Single and paired edits in a nanobody against a bacterial antibiotic biosynthesis monooxygenase

The starting design was a nanobody (VHH) that sat across a patch of helix, loop and strand on a bacterial antibiotic biosynthesis monooxygenase, using all three CDRs and part of its framework. All structures and binding changes described here are computational predictions, not experimental observations.

Target sequence: MAGKVYVLASFKPADGKKDEVEAVLRGMCAPTRNEPGNEIYDLHAKTAGSDDGDSFHLFERYVDAAALDAHRETDHYKNYRATIMDLLAEPIHVVVMEGVDVAG

Starting nanobody: ELQLVESGGGLVQAGGSLTVSCAASGRTSSIIAMGWSRQAPGKERELVAGIDDDGYIYYADTVKGRFTISRDNAKNTLYLQMNSLKPEDTAMYYCAAKTDPNGTEGFDYWGQGTQVTVSG

Backbone model:
Amino acid sequence: MAGKVYVLASFKPADGKKDEVEAVLRGMCAPTRNEPGNEIYDLHAKTAGSDDGDSFHLFERYVDAAALDAHRETDHYKNYRATIMDLLAEPIHVVVMEGVDVAG
Amino acid sequence: ELQLVESGGGLVQAGGSLTVSCAASGRTSSIIAMGWSRQAPGKERELVAGIDDDGYIYYADTVKGRFTISRDNAKNTLYLQMNSLKPEDTAMYYCAAKTDPNGTEGFDYWGQGTQVTVSG
């Protein structure tokens, strides 16, 4: 049986773009959580204590791979991708994962 | 409070068609997405189709092209039109709703289910 799909996505804002990156990512949260196949879409910011600059991180969970595909077909996904790429210092780092030992 | 009641299940021959319905009542204004999950004996529950308030639709690969989800917002009714049915579609079909966009686990309200049995 196909299992749940997890995604970690990391975003490094270009200099001076931290607030704009955060705004774009916050705008994704409610529409994505409304998707019938989305189960988790949590936005995190790296805490202070290192000199490697700011970053944001999404932790996502979908019911299966088809649900992640459906997410990538939404207008809110396409709009975010079109907007955010010019605000980042480097490409989005995406890791798509399956569960190995997940509580709950 | 919010209640979901399924109907329309039954026995159908392989290759046949069937529509199941889900009537929502109570706090229907809180619904942000609805879906159909199915569970066959000894299997885990599987989300087969879903639709949100913006009209974005999910289908599981196992039913894509054969099943059509639709919603009549005026009647607070969710439909699943099932075509080209196969014996492996035999399951209890549950209507489900999302009502908390900040919730952690997706669908939070469920109906009692309606049985669909597909015979060869």

Residues are numbered sequentially along each chain, not by an antibody scheme. Binder Asp52, Lys98 and Phe107 gathered around Pro36 in a target loop, and Lys98 also hydrogen-bonded to the backbone of target Arg33, Glu35 and Asn38. In CDR2, Tyr56 lay against target Thr74, Asp75 and His76, while Tyr58 covered Val63, Asp64, Ala66 and Ala67. In CDR3, Asn102 hydrogen-bonded to target Arg33, and Glu105 formed a salt bridge with target Arg61. Ile32 of CDR1 touched target Asn34, and framework residues Glu44 and Leu47 met target Met1 and Val63, respectively.

Each variant was made from, and compared with, the parent sequence, meaning the best design up to that point.

Variant 1. The CDR3 edits K98H and N102R were together predicted to be strongly deleterious. No reliable pose emerged, so the new contacts could not be read. Histidine is shorter than lysine and usually uncharged, and probably could not reproduce its hydrogen bonds to the target backbone. Arginine may also have been repelled by target Arg33. Either edit could have been responsible.

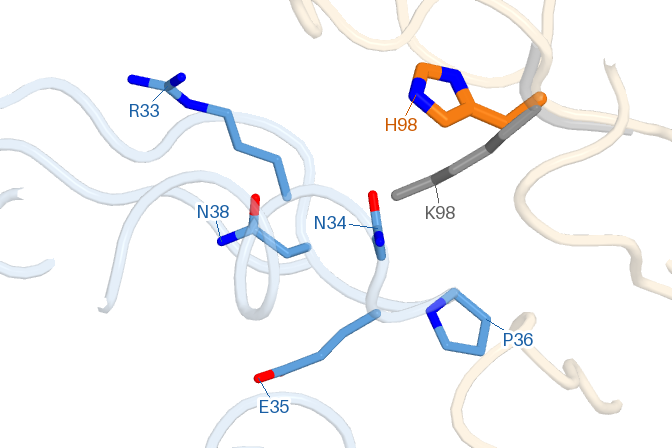
K98H overlaid on the parent's pose, with the old side chain gray, the new one orange, and target Arg33, Asn34, Glu35, Pro36 and Asn38 blue. Here and below, any dashes link polar atoms that lie close in one sampled model; the text counts only contacts that most of the models share.

Variant 2. N102Y alone was predicted to be neutral and was not kept. The asparagine's hydrogen bond to target Arg33 gave way to a glancing tyrosine contact, and binder Lys98 stopped packing against Pro36. Neither lost interaction appeared to be essential.

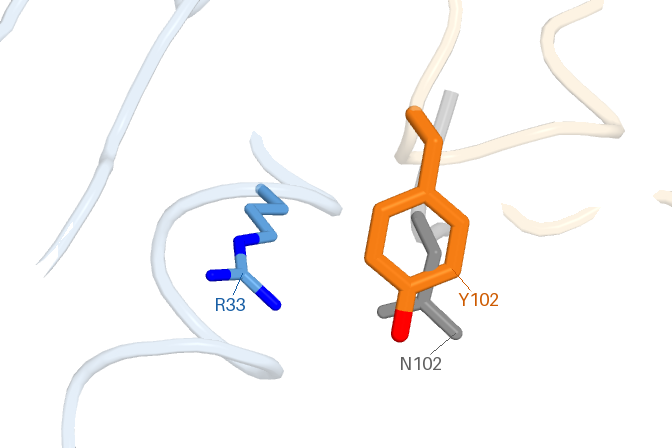
N102Y beside target Arg33.

Variant 3. With D52S in CDR2, the nanobody was predicted to bind more tightly. Aspartate had rested on target Pro36, whereas serine only brushed Asn34 and Pro36. Binder Lys98 also lost its packing against Pro36, and Glu105 its salt bridge to target Arg61. These losses did not explain the gain, although a small neutral residue may be cheaper to bury than a carboxylate. D52S entered the parent sequence.

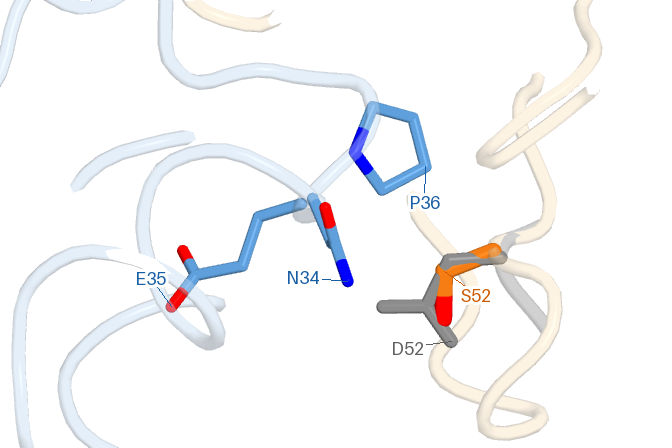
D52S with target Asn34, Glu35 and Pro36.

Variant 4. Combining Y58W in CDR2 with E105Y in CDR3 was expected to hurt severely. Tyr58 had covered four target residues and hydrogen-bonded to Asp64, while Glu105 in this parent paired with target Lys4 and lay near the like-charged Glu39. The variant could not be placed with confidence. An oversized indole or the missing salt bridge might have been the cause.

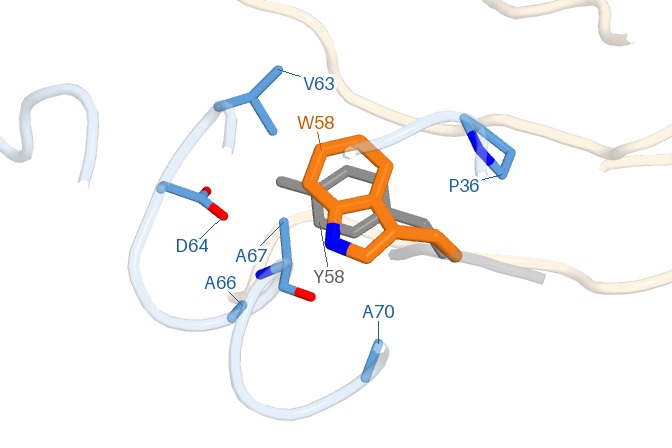
Y58W among target Pro36, Val63, Asp64, Ala66, Ala67 and Ala70.

Variant 5. The pair Y56D and N102Y outperformed the parent sequence in silico, and both edits were carried forward. Tyr56 had contacted target Thr74 and His76, and aspartate retained only Thr74. Asn102 by now had no stable partner, but tyrosine packed against target Arg33, as aromatic rings often do with arginine. N102Y had been neutral in an earlier background, so the benefit could have come from Y56D, the new packing, or both.

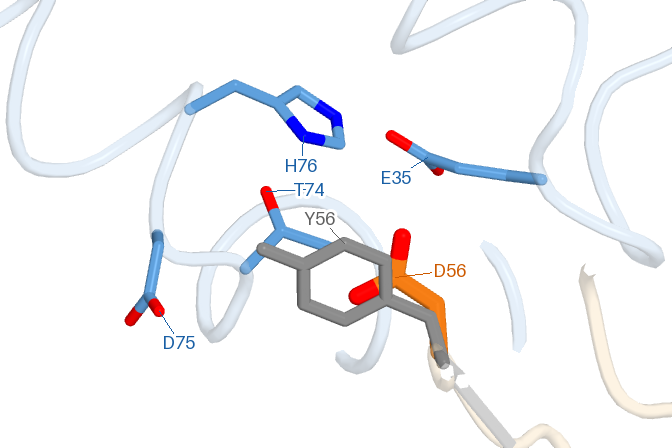
Y56D near target Glu35, Thr74, Asp75 and His76.

Variant 6. P101Y in CDR3 was predicted to be very harmful. Proline had only grazed target Arg33 and Asn34, and tyrosine found no lasting contact. Binder Tyr102 also came away from Arg33, and Thr104 lost its backbone hydrogen bond to target Arg61. Proline restricts the backbone, so it probably helped hold these neighbors in position.

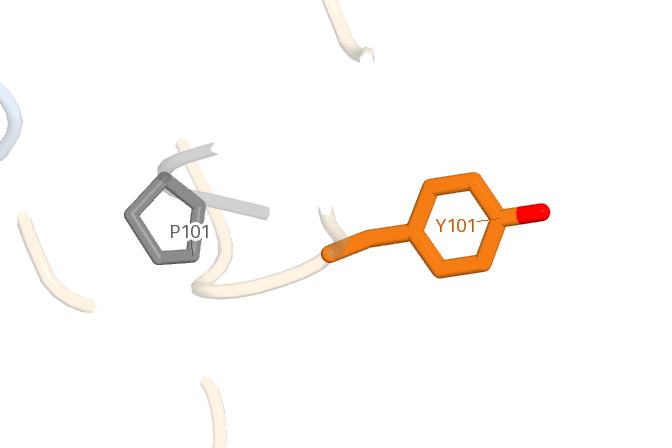
P101Y, with the old binder overlaid on the new pose and no target residue close enough to draw.

Variant 7. G103N in CDR3 was predicted to be beneficial and joined the parent sequence. Like the glycine before it, asparagine made only marginal contact with target Glu39, but binder Pro101 now settled against target Arg33. The effect may therefore have been indirect, with the replacement of a flexible glycine favoring a useful loop shape.

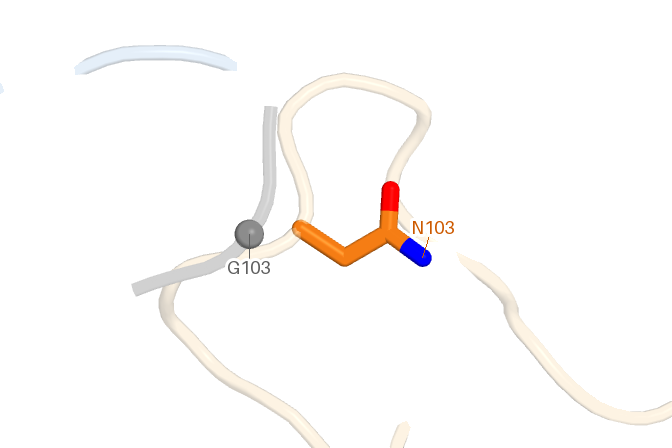
G103N, with no target residue near enough to be shown.

Variant 8. A variant carrying Y58H and F107M was predicted to bind more weakly. Histidine kept the contacts with target Val63, Ala66 and Ala67 but lost both packing and hydrogen bonding to Asp64, plausibly because it lacked tyrosine's reach. In CDR3, methionine still lay against target Pro36, as phenylalanine had. The contacts pointed toward Y58H, although the edits were not separated.

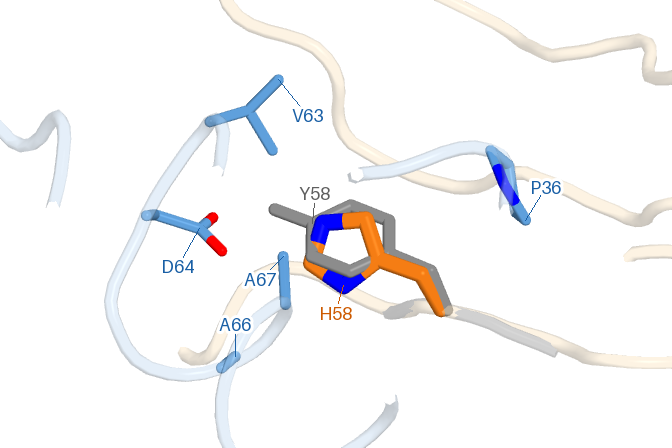
Y58H with target Pro36, Val63, Asp64, Ala66 and Ala67.

Variant 9. The CDR2 pair G50I and S52Y underperformed badly in silico. Both original residues had lightly touched target Pro36, with Ser52 also reaching Asn34, and their replacement left no dependable pose. Light contact need not mean spare room, and these small residues may have been what let the target loop approach.

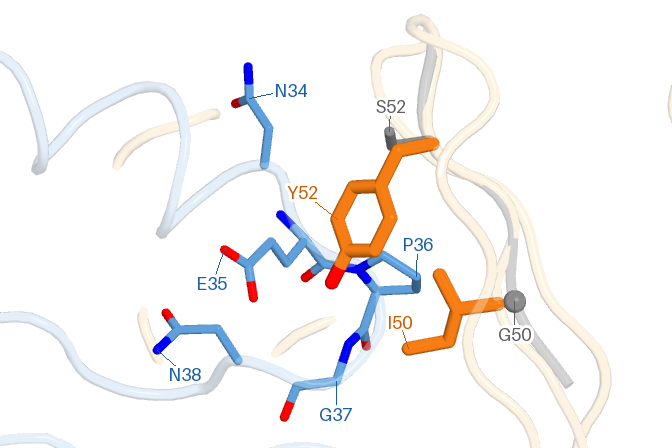
S52Y and G50I overlaid on the parent's pose, beside target Asn34 through Asn38.

Variant 10. Together, A33W in CDR1 and I51L in CDR2 were predicted to be highly deleterious. Ala33 had packed against target Pro36, and tryptophan added Glu35, while position 51 stayed at the fringe of Pro36. Binder Ser52 gained packing on that proline too. However, Lys98 lost its hydrogen bonds to the backbone of target Glu35 and Asn38, and Pro101 no longer packed against Arg33. The added bulk seemed to have bought contact at the expense of more valuable interactions, though I51L could have contributed.

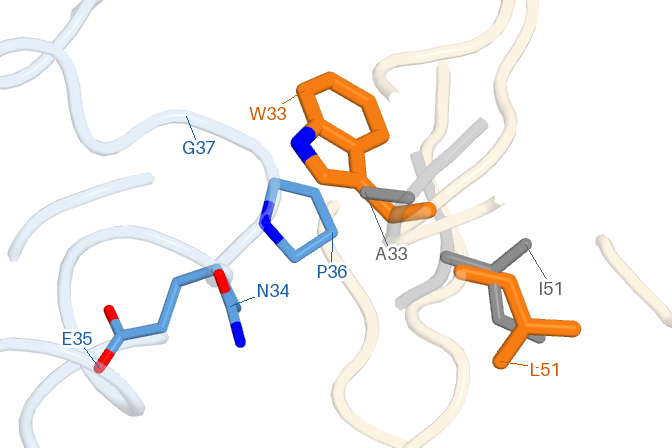
A33W and I51L beside target Asn34, Glu35, Pro36 and Gly37.

Variant 11. S52Y on its own was expected to hurt greatly. Serine's slight contacts with target Asn34 and Pro36 gave way to a complex with no well-defined arrangement. This edit was thus enough to produce a loss like that of variant 9, leaving the effect of G50I unknown. Aspartate had fitted here and serine had done better, which suggested too little space for a ring.

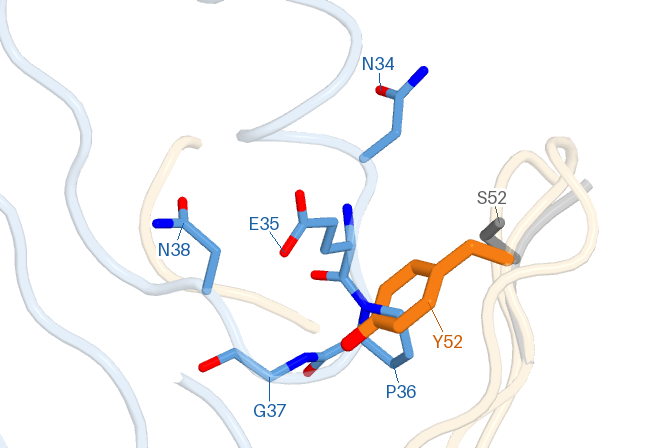
S52Y overlaid on the parent's pose, with target Asn34 through Asn38.

Variant 12. With Y59Q in CDR2 and K98L in CDR3, the design was predicted to bind far more weakly. Tyr59 had scarcely reached target Ala66, whereas Lys98 had bonded to the backbone of Arg33, Glu35 and Asn38. The new pose was uncertain, but a leucine side chain cannot donate hydrogen bonds. K98L was therefore the likelier cause, although, as in variant 1, the lysine was not changed alone.

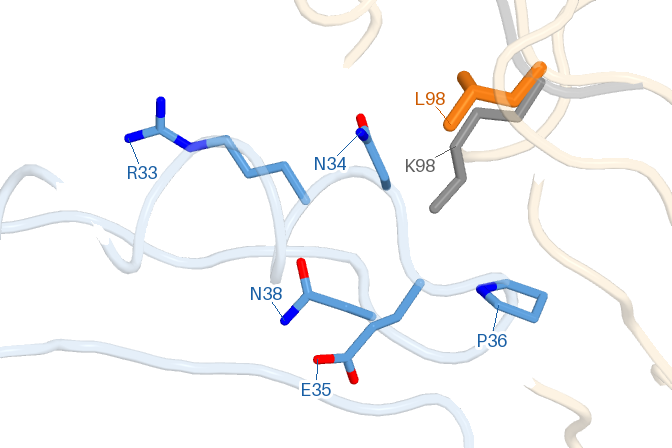
K98L overlaid on the parent's pose, with target Arg33, Asn34, Glu35, Pro36 and Asn38.

Variant 13. G50L with Y59F, both in CDR2, was predicted to be severely harmful. Gly50 had skirted target Pro36 and Tyr59 target Ala66, and no trustworthy pose remained after the edits. Y59F removed only a hydroxyl, whereas G50L introduced a whole branched side chain. Crowding near Pro36 was the simpler, though unproven, explanation.

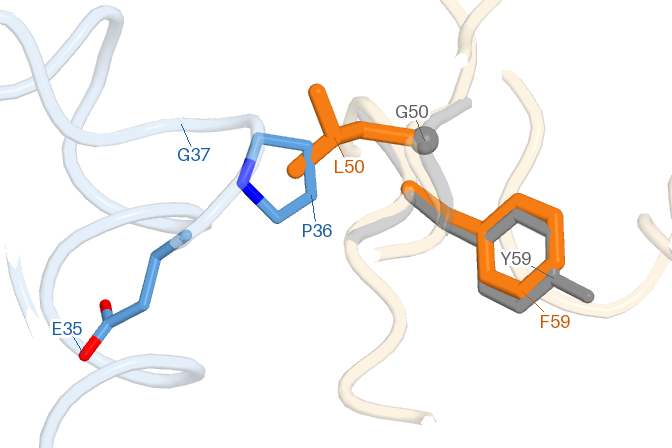
Y59F and G50L overlaid on the parent's pose, with target Glu35, Pro36 and Gly37.

Variant 14. The variant combining A33M and S52I underperformed by a wide margin in silico. Ala33 had rested on target Pro36 with Ser52 close by, and the edited nanobody had no clear placement. Both replacements were larger and hydrophobic. Their shares could not be assigned, but the result agreed with a tight fit around the target loop.

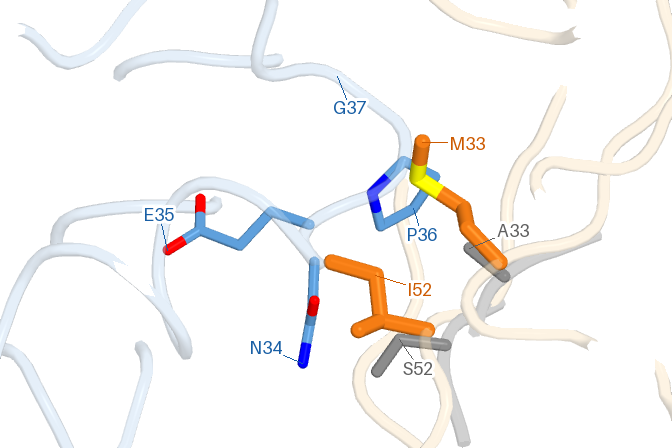
S52I and A33M overlaid on the parent's pose, near target Asn34 through Gly37.

Variant 15. The charge reversal E105K was predicted to be harmless, but it offered no advantage and was not retained. Glu105 had no persistent target contact in this parent, and lysine only just reached target Glu39. The opposite charges formed no salt bridge, which may be why the reversal mattered so little.

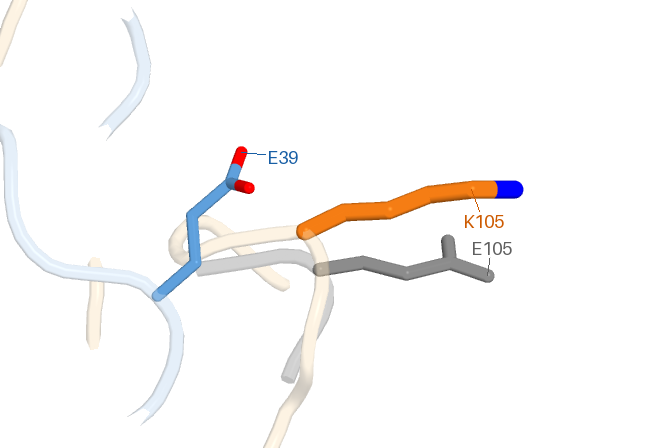
E105K near target Glu39.

Variant 16. T104A in CDR3 was predicted to be neutral, and the parent sequence stayed as it was. Alanine preserved both the packing against target Ile40 and the backbone hydrogen bond to Arg61. Contact with these strand residues apparently did not require threonine's hydroxyl or its branching.

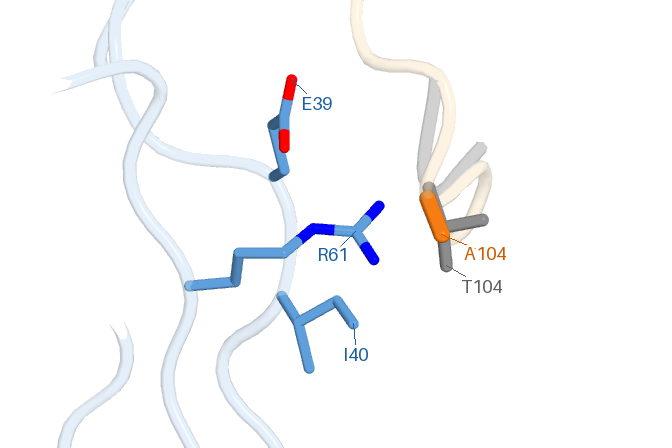
T104A with target Glu39, Ile40 and Arg61.

Variant 17. Pairing Y58I with T104V was predicted to be strongly deleterious. Valine kept threonine's contacts with target Ile40 and Arg61. Isoleucine still met target Ala66 and Ala67, but exchanged Val63 and Asp64 for Pro36 and Ala70 and lost the hydrogen bond to Asp64. Since position 104 had tolerated alanine, Y58I was the more probable cause, though neither edit was tested alone.

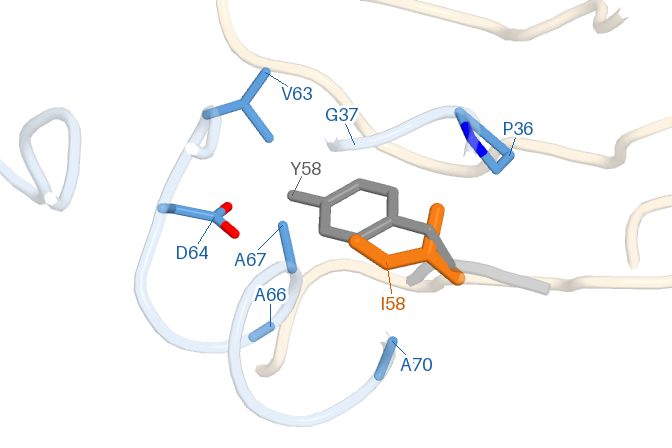
Y58I among target Pro36, Gly37, Val63, Asp64, Ala66, Ala67 and Ala70.

The best design overall was variant 7, which carried D52S, Y56D, N102Y and G103N. It far outperformed the starting design in silico, and its interface was predicted with confidence.

Final nanobody: ELQLVESGGGLVQAGGSLTVSCAASGRTSSIIAMGWSRQAPGKERELVAGISDDGDIYYADTVKGRFTISRDNAKNTLYLQMNSLKPEDTAMYYCAAKTDPYNTEGFDYWGQGTQVTVSG

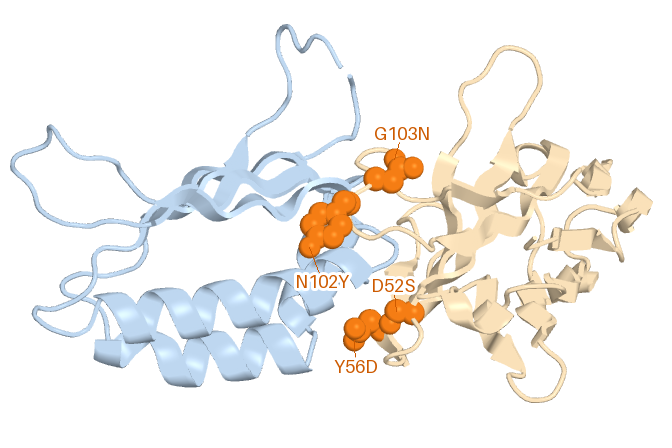
The final complex, with the target pale blue, the binder pale orange and the side chains that differ from the start as orange spheres.

Against this target, the predictions favored a binder that fitted closely around the Pro36 loop. Binder Ala33 and Phe107 supplied the packing, and Lys98 offered a long hydrogen-bond donor to the surrounding target backbone. Position 52 did best as a small, neutral serine. Binder Tyr58 appeared to be a second anchor, with a ring to cover target Val63, Ala66 and Ala67 and a hydroxyl suited to Asp64. Every variant that replaced Lys98 or Tyr58 fared worse, although each carried another edit as well.

Around this core, the predictions favored a CDR3 with Pro101 and Tyr102 against target Arg33, asparagine at 103, and threonine or alanine at 104 beside target Ile40 and Arg61. The favored design also placed Asp56 against target Thr74, and it accepted either charge at 105. The changes to avoid, by these predictions, were a bulky residue at binder position 52 and probably at 33 and 50, tyrosine in place of Pro101, and edits that gave up the hydrogen bonds of Lys98 or Tyr58.